Engineer: The target is an ABC transporter ATPase from Ornithobacterium rhinotracheale: MISEYFTTFPPEARLWIFMGERSFSPEEEKFIDEKLNNFLPEWNAHGKEMKAEFKILYHQFIVLVADESFTVASGCSIDSLTRVFKSLEQDLNLKLTNRMLIPFKADDKIETLTLKAFSQAVKNKEISSETIVFDNSVANLQDFRQKWELPLAQSWAKKFL

The starting minibinder has 63 residues: SQFEEIAKILFDALWMNQIYGDRDAMRRKLEEAKALVKKYDLSDEDRRLIGFVIDDVENLLAQ

In silico complex, binder last:
């Protein structure tokens, strides 16, 4: 359950979400896991190590959290984070930063659609008020726990109904 | 398309905020998108959808 992740972090902890354009294979998840476990111990801001943790969720989202109570992420530290994800994109031949895709649950997997296609799917009742949708724009742990995964009618996307 | 051009600018605005916390970049991209909405003769449906994303960006800027 989402509430069981990042339990040592405060609710205001900074959070980033990167989404694959498709689900990851087990081999891809292992590669991502190894790359990020090598990166995080060296990740710092203002010359100080960042307390951070990540999880791969639903075989498609990479969620990373940092506790900013000691060290606030800097422009340079965020640049190094985005460089790691760009390197992952190249190594896997897989987009992780396409923000034009709206994620939702279809049966037991994650599907994505563009803005216009998503709107049409709602109009066609292919996506219902009960369909689980995701808000990858959440930027702290509290919002992640409360708003990241919700039925469409209760979500950021409810206006599409 | 003109719709996709504007949508990309707005999603880039959201990304600048979420990843970088760069509210000035988000604001600049929002204004760029609004200028294109004025310039282009978008369909009513396209204007409505773009409007949803504009509202989201504006709400984030107001926080």
């Amino acid at each position: 359950m989402i509430s069981e992740y990042f339990t040592t972090f405060p609710p205001e902890a900074r959070l980033w979400i990167f989404m694959g354009e498709r689900s990851f294979s087990p081999e891809e998840e292992k590669f991502i896991d190894e790359k990020l476990n090598n990166f995080l111990p060296e990740w710092n801001a203002h010359g100080k190590e960042m307390k951070a943790e990540f999880k791969i969720l639903y075989h498609q989202f990479i969620v990373l959290v940092a506790d900013e109570s000691f060290t606030v992420a800097s422009g340079c530290s965020i640049d190094s984070l985005t460089r790691v994800f760009k390197s992952l994109e190249q190594d896997l031949n897989l987009k992780l930063t396409n923000r034009m895709l709206i994620p939702f649950k279809a049966d037991d997997k994650i599907e994505t659609l563009t803005l216009k296609a998503f709107s049409q799917a709602v109009k066609n009742k292919e996506i219902s008020s009960e369909t689980i949708v995701f808000d990858n724009s959440v930027a702290n742990l509290q919002d992640f726990r409360q708003k990241w995964e919700l039925p469409l009618a209760q979500s950021w996307a409810k206006k599409f109904l | 398309s003109q719709f996709e051009e504007i949508a990309k600018i707005l999603f880039d605005a959201l990304w600048m905020n979420q990843i970088y916390g760069d509210r000035d970049a988000m604001r600049r991209k929002l204004e760029e998108a609004k200028a294109l909405v004025k310039k282009y003769d978008l369909s009513d449906e396209d204007r409505r959808l773009i409007g949803f994303v504009i509202d989201d960006v504006e709400n984030l800027l107001a926080q």

Where does it sit?

Analyst: Binder helix 1 runs past target Met100 and Arg99 to a strand carrying Arg14 and Trp16. Binder helix 3 rests against target Leu115, Lys116, Ser119, Lys159 and Phe160. All structures and outcomes here are computed, not measured, with each effect drawn from comparing predicted interfaces.

Engineer: The start is our baseline. Binder Phe3 touches target Leu115 and Lys116, and binder Phe52 touches Lys159 and Phe160. Can I order Phe3Tyr/Phe52Trp without losing binding?

Analyst: Yes, binding should hold steady. Tyr3 keeps only Lys116 and Trp52 keeps both partners, while binder Leu49 loses target Ser119 and Phe160. The larger side chains reach nothing new.

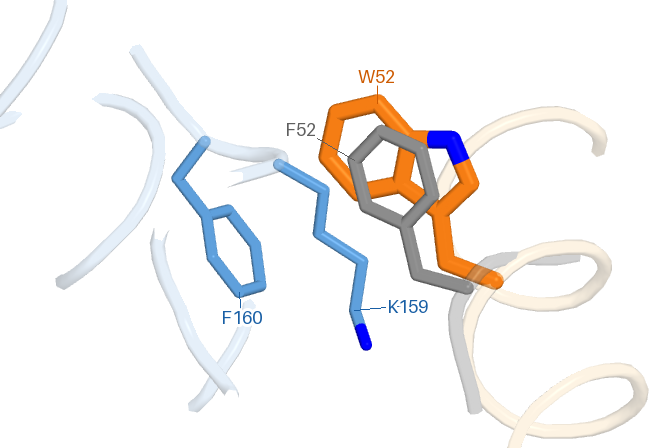
Phe52Trp beside target Lys159 and Phe160, with the old side chain gray, the new one orange and target residues blue. Each close-up shows one of several predicted models, with close polar atoms joined by dashes; the description keeps to bonds found in a majority of the models.

Engineer: Binder Ile19 lies against target Phe18, with backbone hydrogen bonds to Arg14 and Trp16. Binder Asp46 forms a salt bridge with Lys116. If we make Ile19Asp/Asp46Ile, do we lose affinity?

Analyst: Yes, predicted affinity falls. Asp19 keeps the backbone bonds and pairs with target Arg99, while Ile46 merely leans on Lys116. The new charge pair may not repay the lost packing and bridge.

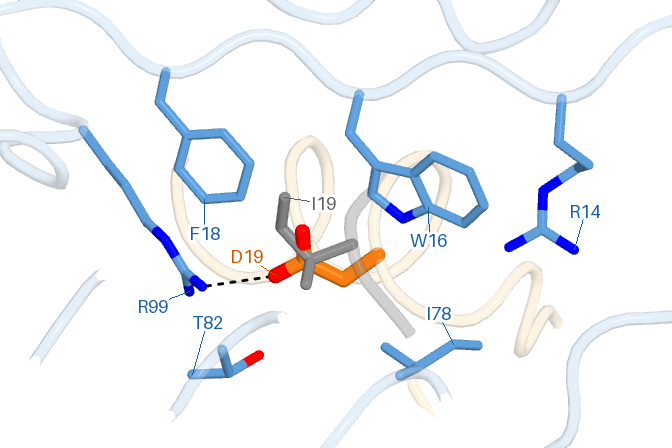
Ile19Asp near target Arg14, Trp16, Phe18 and Arg99.

Engineer: Take binder Phe3, on Leu115 and Lys116, together with Ile19, on the target strand. Up, down or flat for Phe3Gly/Ile19Leu?

Analyst: Flat, as predicted binding goes. Gly3 makes no stable contact, suggesting that ring is dispensable. Leu19 keeps the backbone bonds and trades target Phe18 for Ile78, another nonpolar partner.

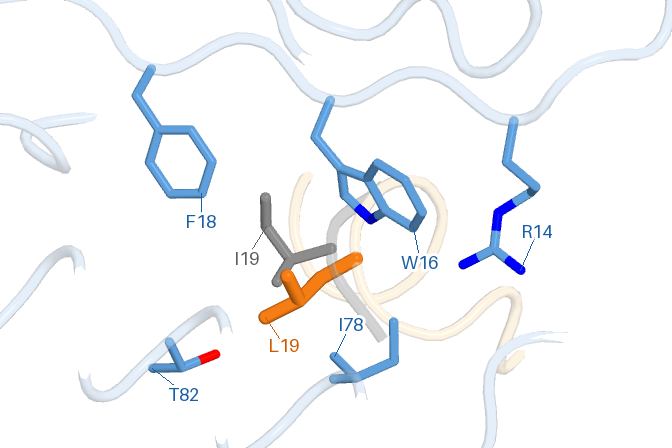
Ile19Leu near target Arg14, Trp16, Phe18 and Ile78.

Engineer: Binder Phe11 touches target Arg99, Met100 and Leu115. Binder Tyr20 touches Ile78 and hydrogen bonds to Thr82. Tell me if Phe11Trp/Tyr20Ser compromises binding.

Analyst: No, modelled binding is intact. Trp11 keeps Arg99 and Met100, while Ser20 only grazes Ile78. New hydrogen bonds from binder Gln18 and Glu45 may offset the losses.

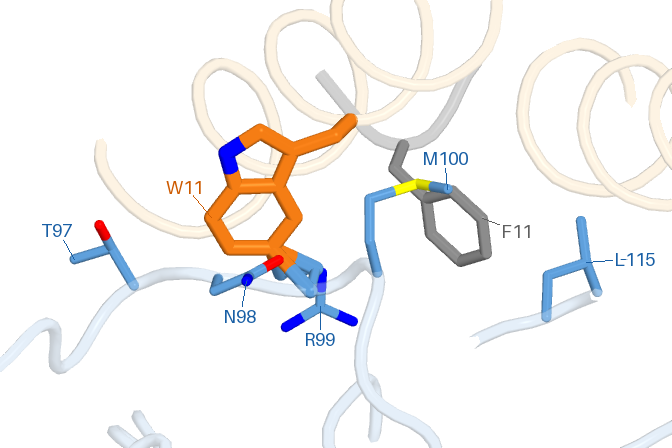
Phe11Trp near target Arg99, Met100 and Leu115.

Engineer: Binder Tyr20 sits on Ile78 and Thr82, and binder Arg48 lies near the target's similarly charged Lys123. Is Tyr20Arg/Arg48Gln safe to order?

Analyst: Yes, binding should stay level. Arg20 keeps Ile78 and bridges to target Asp79, while Gln48 has no lasting contact. The charges look better matched, so the contacts don't explain the lack of gain.

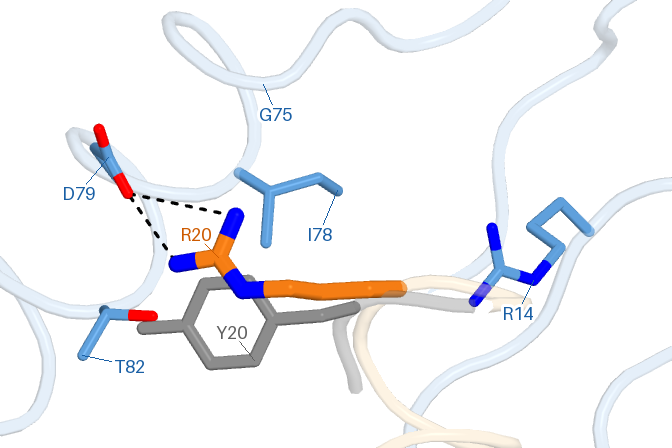
Tyr20Arg near target Ile78, Asp79 and Thr82.

Engineer: Binder Phe3 and Asp46 both engage target Lys116. Does Phe3Ile/Asp46Ala cost affinity?

Analyst: Yes, computed affinity drops. Neither new residue holds a contact, and binder Leu49 also loses Lys116. Leaving that lysine without these partners is a plausible cause.

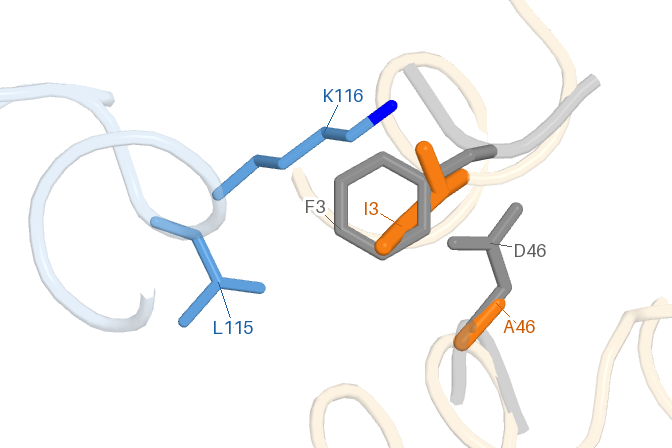
Phe3Ile/Asp46Ala beside target Leu115 and Lys116.

Engineer: Binder Lys8 rests on target Met100, and Asp46 has its bridge to Lys116. Up, down or flat for Lys8Phe/Asp46Trp?

Analyst: Flat, by prediction. Phe8 keeps Met100, and Trp46 lies against Lys116, which binder Leu49 releases. The bridge is apparently replaceable: a broad ring may cover the lysine better than isoleucine or alanine, though Phe8 could also compensate.

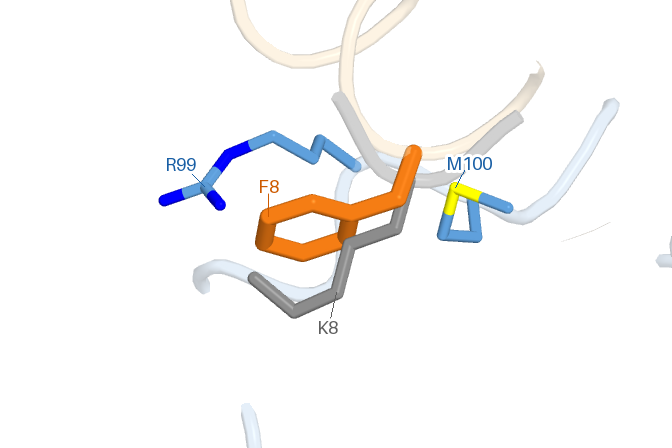
Lys8Phe beside target Arg99 and Met100.

Engineer: Binder Ile19 meets the target strand, and binder Leu49 nestles among Lys116, Ser119 and Phe160. Does Ile19Leu/Leu49Tyr compromise binding?

Analyst: Yes, predicted binding is severely compromised. Leu19 again reaches Ile78. Tyr49 gains target Leu115 and a hydrogen bond to Ser119, but loses Phe160. Since Leu19 is tolerated in an earlier step, suspicion falls on the ring at 49.

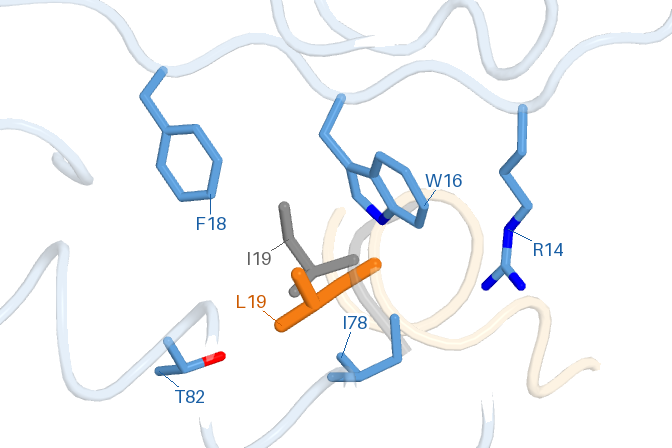
Ile19Leu among target Arg14, Trp16, Phe18 and Ile78.

Engineer: Binder Trp15 lies on target Arg99, and Gly21, in a binder loop, brushes Arg14. Can I order Trp15Tyr/Gly21Tyr without worry?

Analyst: Yes, binding should hold. Tyr15 still covers Arg99, as aromatic rings often do with arginine. Tyr21 hardly reaches Arg14, so its bulk seems to add little.

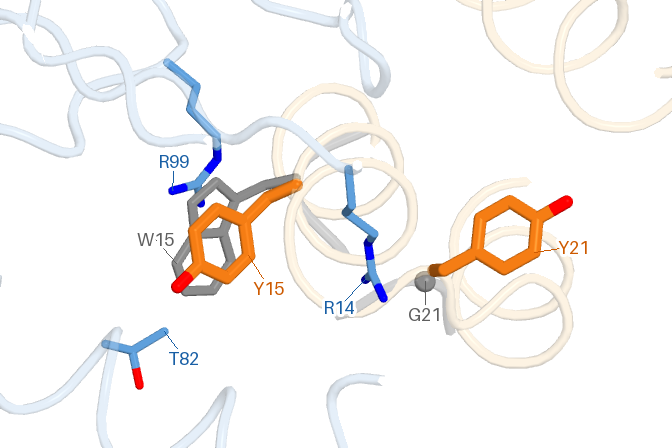
Trp15Tyr/Gly21Tyr near target Arg14, Thr82 and Arg99.

Engineer: Binder Phe3 touches Leu115 and Lys116, while binder Asp56 just grazes target Trp156. If we make Phe3Tyr/Asp56Gln, do we lose affinity?

Analyst: No, we gain predicted affinity, and this becomes the baseline. Tyr3 touches only Lys116. Gln56 rests on Trp156 and hydrogen bonds to target Asp135 and Ser137. A longer, neutral side chain probably suits that acidic neighbor better, although neither change is tested alone.

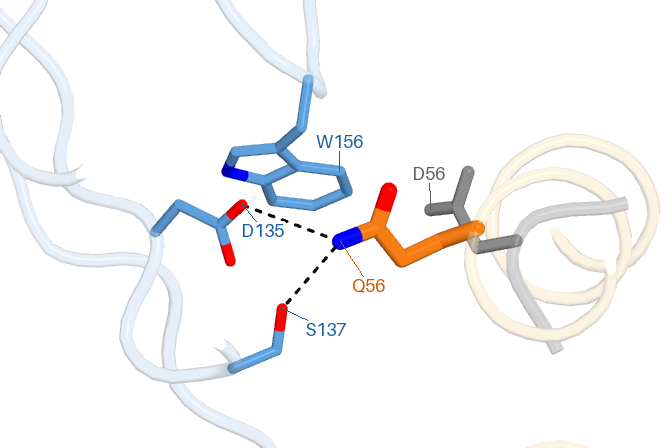
Asp56Gln beside target Asp135, Ser137 and Trp156.

Engineer: Binder Phe11 now touches target Arg99, Met100 and Ile102, and Leu49 touches Leu115, Lys116, Ser119 and Phe160. Up, down or flat for Phe11Trp/Leu49Trp?

Analyst: Sharply down in the prediction. Trp11 loses Ile102, while Trp49 keeps its neighbors. Binder Gln18 loses hydrogen bonds to the target backbone, and binder Glu45 loses its bridge to Lys123. A bulky ring at 49 may disturb how the binder seats.

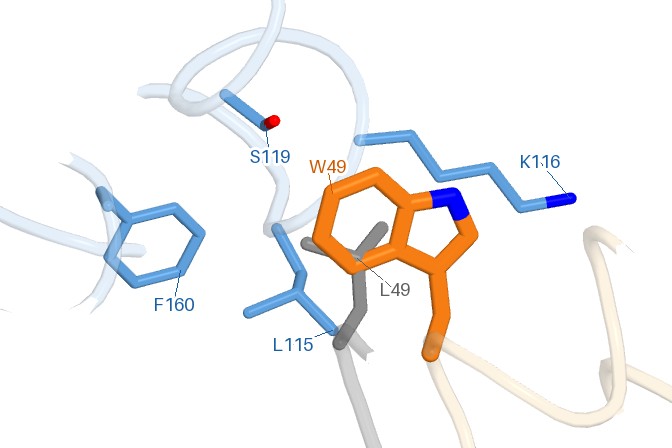
Leu49Trp among target Leu115, Lys116, Ser119 and Phe160.

Engineer: Binder Phe52 lies on target Lys159 and Phe160, and Gln56 engages Asp135, Ser137 and Trp156. Tell me if Phe52Ile/Gln56Trp compromises binding.

Analyst: It doesn't; it strengthens predicted binding, and both changes join Tyr3 in the baseline. Ile52 keeps both partners. Trp56 spreads over Asp135, Ser137 and Trp156, still hydrogen bonding to Ser137. Its broad ring probably fills this patch better, though Ile52 may contribute.

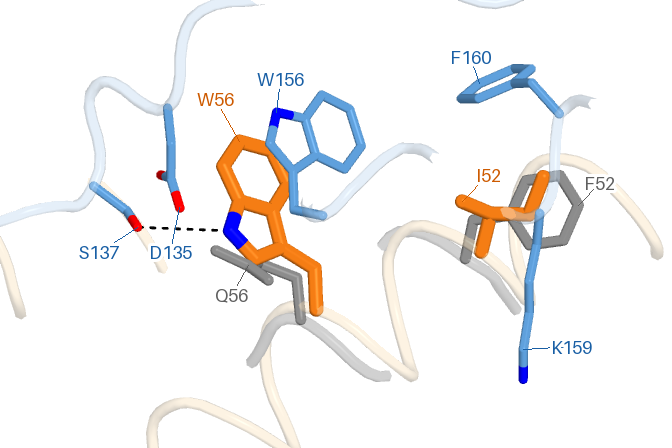
Phe52Ile/Gln56Trp near target Asp135, Ser137, Trp156, Lys159 and Phe160.

Engineer: Binder Asp12 pairs with target Arg99. Binder Glu45 pairs with Lys123 and hydrogen bonds to Ser119. Can I order Asp12Asn/Glu45Leu without losing binding?

Analyst: Yes, binding should be about the same. Both salt bridges go, and Leu45 only brushes Ser119. Binder Arg48 shifts to bond with the backbone of target Lys159 and Phe160, perhaps compensating.

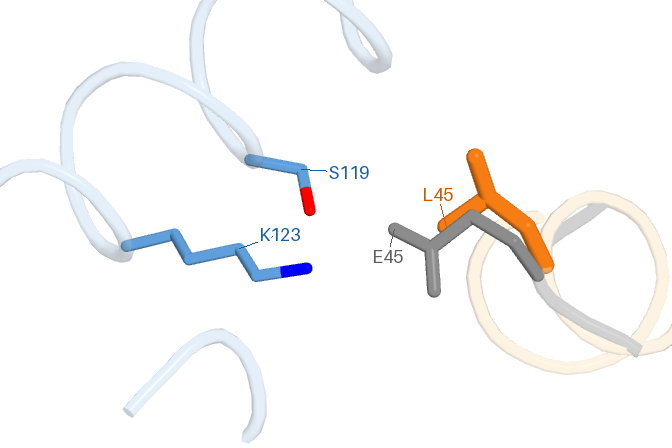
Glu45Leu beside target Ser119 and Lys123.

Engineer: Binder Ile19 now rests on target Trp16 and Phe18, with Leu49 still between Leu115, Lys116, Ser119 and Phe160. Do we lose affinity with Ile19Thr/Leu49Arg?

Analyst: No, modelled affinity is kept. Thr19 loses the packing but retains the backbone bonds. Arg49 hydrogen bonds to Ser119 and keeps Phe160, despite the nearby positive charges of Lys116 and Lys123. Flexibility may let it fit where rings struggle.

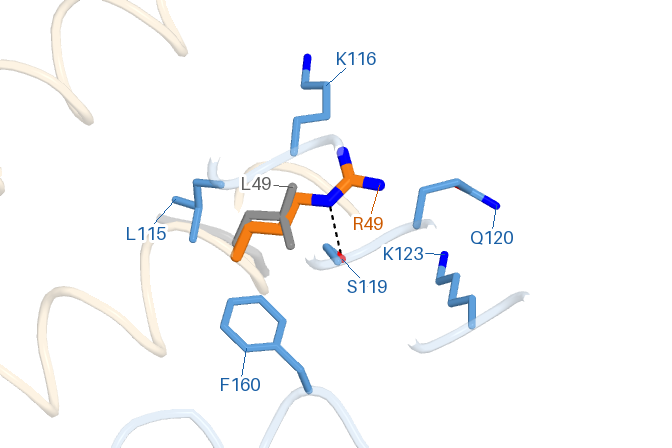
Leu49Arg near target Lys116, Ser119, Lys123 and Phe160.

Engineer: Binder Phe11 touches target Arg99 and Met100, and Leu49 has the same neighbors as before. Up, down or flat for Phe11Trp/Leu49Asn?

Analyst: Flat, in the model. Trp11 meets target Met100, Ile102 and Leu115. Asn49 keeps Leu115 and Phe160 and hydrogen bonds to Ser119. With Trp11 tolerated again, the ring at 49 looks more responsible for the Phe11Trp/Leu49Trp drop.

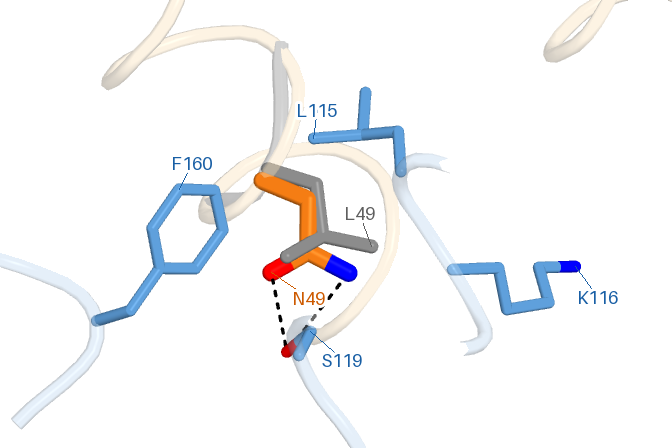
Leu49Asn among target Leu115, Lys116, Ser119 and Phe160.

Engineer: Binder Glu45 engages target Ser119 and Lys123, and binder Val53 touches Leu115. Does Glu45Ser/Val53Ile compromise binding?

Analyst: No, binding is expected to stay intact. Ser45 lets go of the target, while Ile53 adds Trp156. Binder Arg48 again finds the target backbone, so Glu45 appears replaceable.

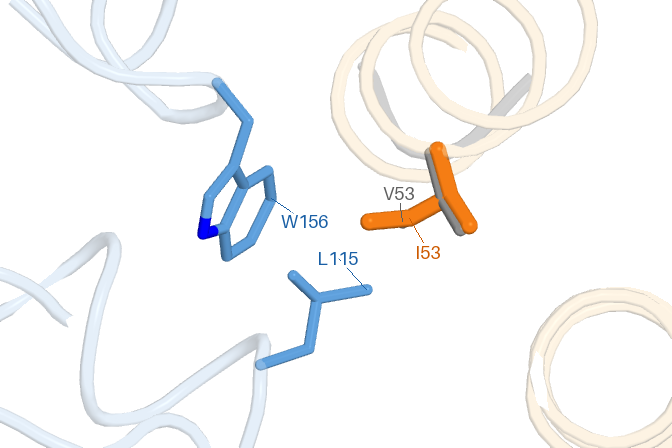
Val53Ile beside target Leu115 and Trp156.

Engineer: Which design ranks highest?

Analyst: The one carrying Phe3Tyr/Phe52Ile/Asp56Trp, predicted to bind far better than the start, with a confidently modelled interface: SQYEEIAKILFDALWMNQIYGDRDAMRRKLEEAKALVKKYDLSDEDRRLIGIVIDWVENLLAQ

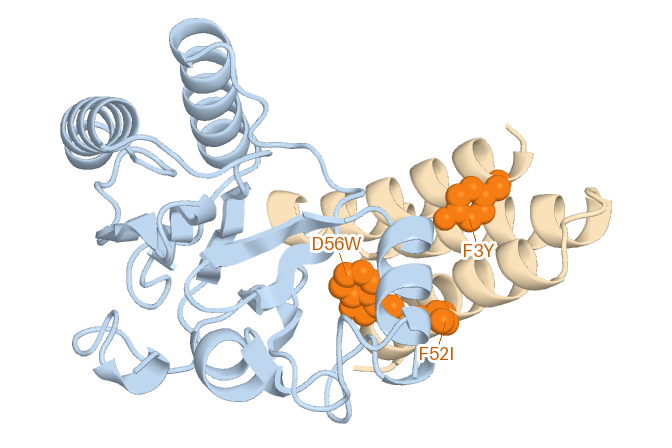
The whole complex, with the target pale blue, the binder pale orange and side chains differing from the start as orange spheres.

Engineer: What does this target want from a binder?

Analyst: The predictions favor a neutral side chain at binder position 56 that covers target Trp156 and hydrogen bonds to Ser137. Tryptophan does best, paired with isoleucine at 52. Position 49 accepts leucine, arginine or asparagine, but avoid aromatic rings there, since both large drops include one. Position 46 seems to need a hold on target Lys116, through aspartate or perhaps tryptophan; variants with alanine or isoleucine fare worse.

On helix 1, every variant keeps aromatics at 11 and 15, by target Arg99 and Met100. Position 19 bonds to the target strand through its backbone and accepts isoleucine, leucine or threonine, while aspartate is suspect. Binder positions 3, 20 and 45 look permissive. Because every step pairs changes, these preferences remain inferences.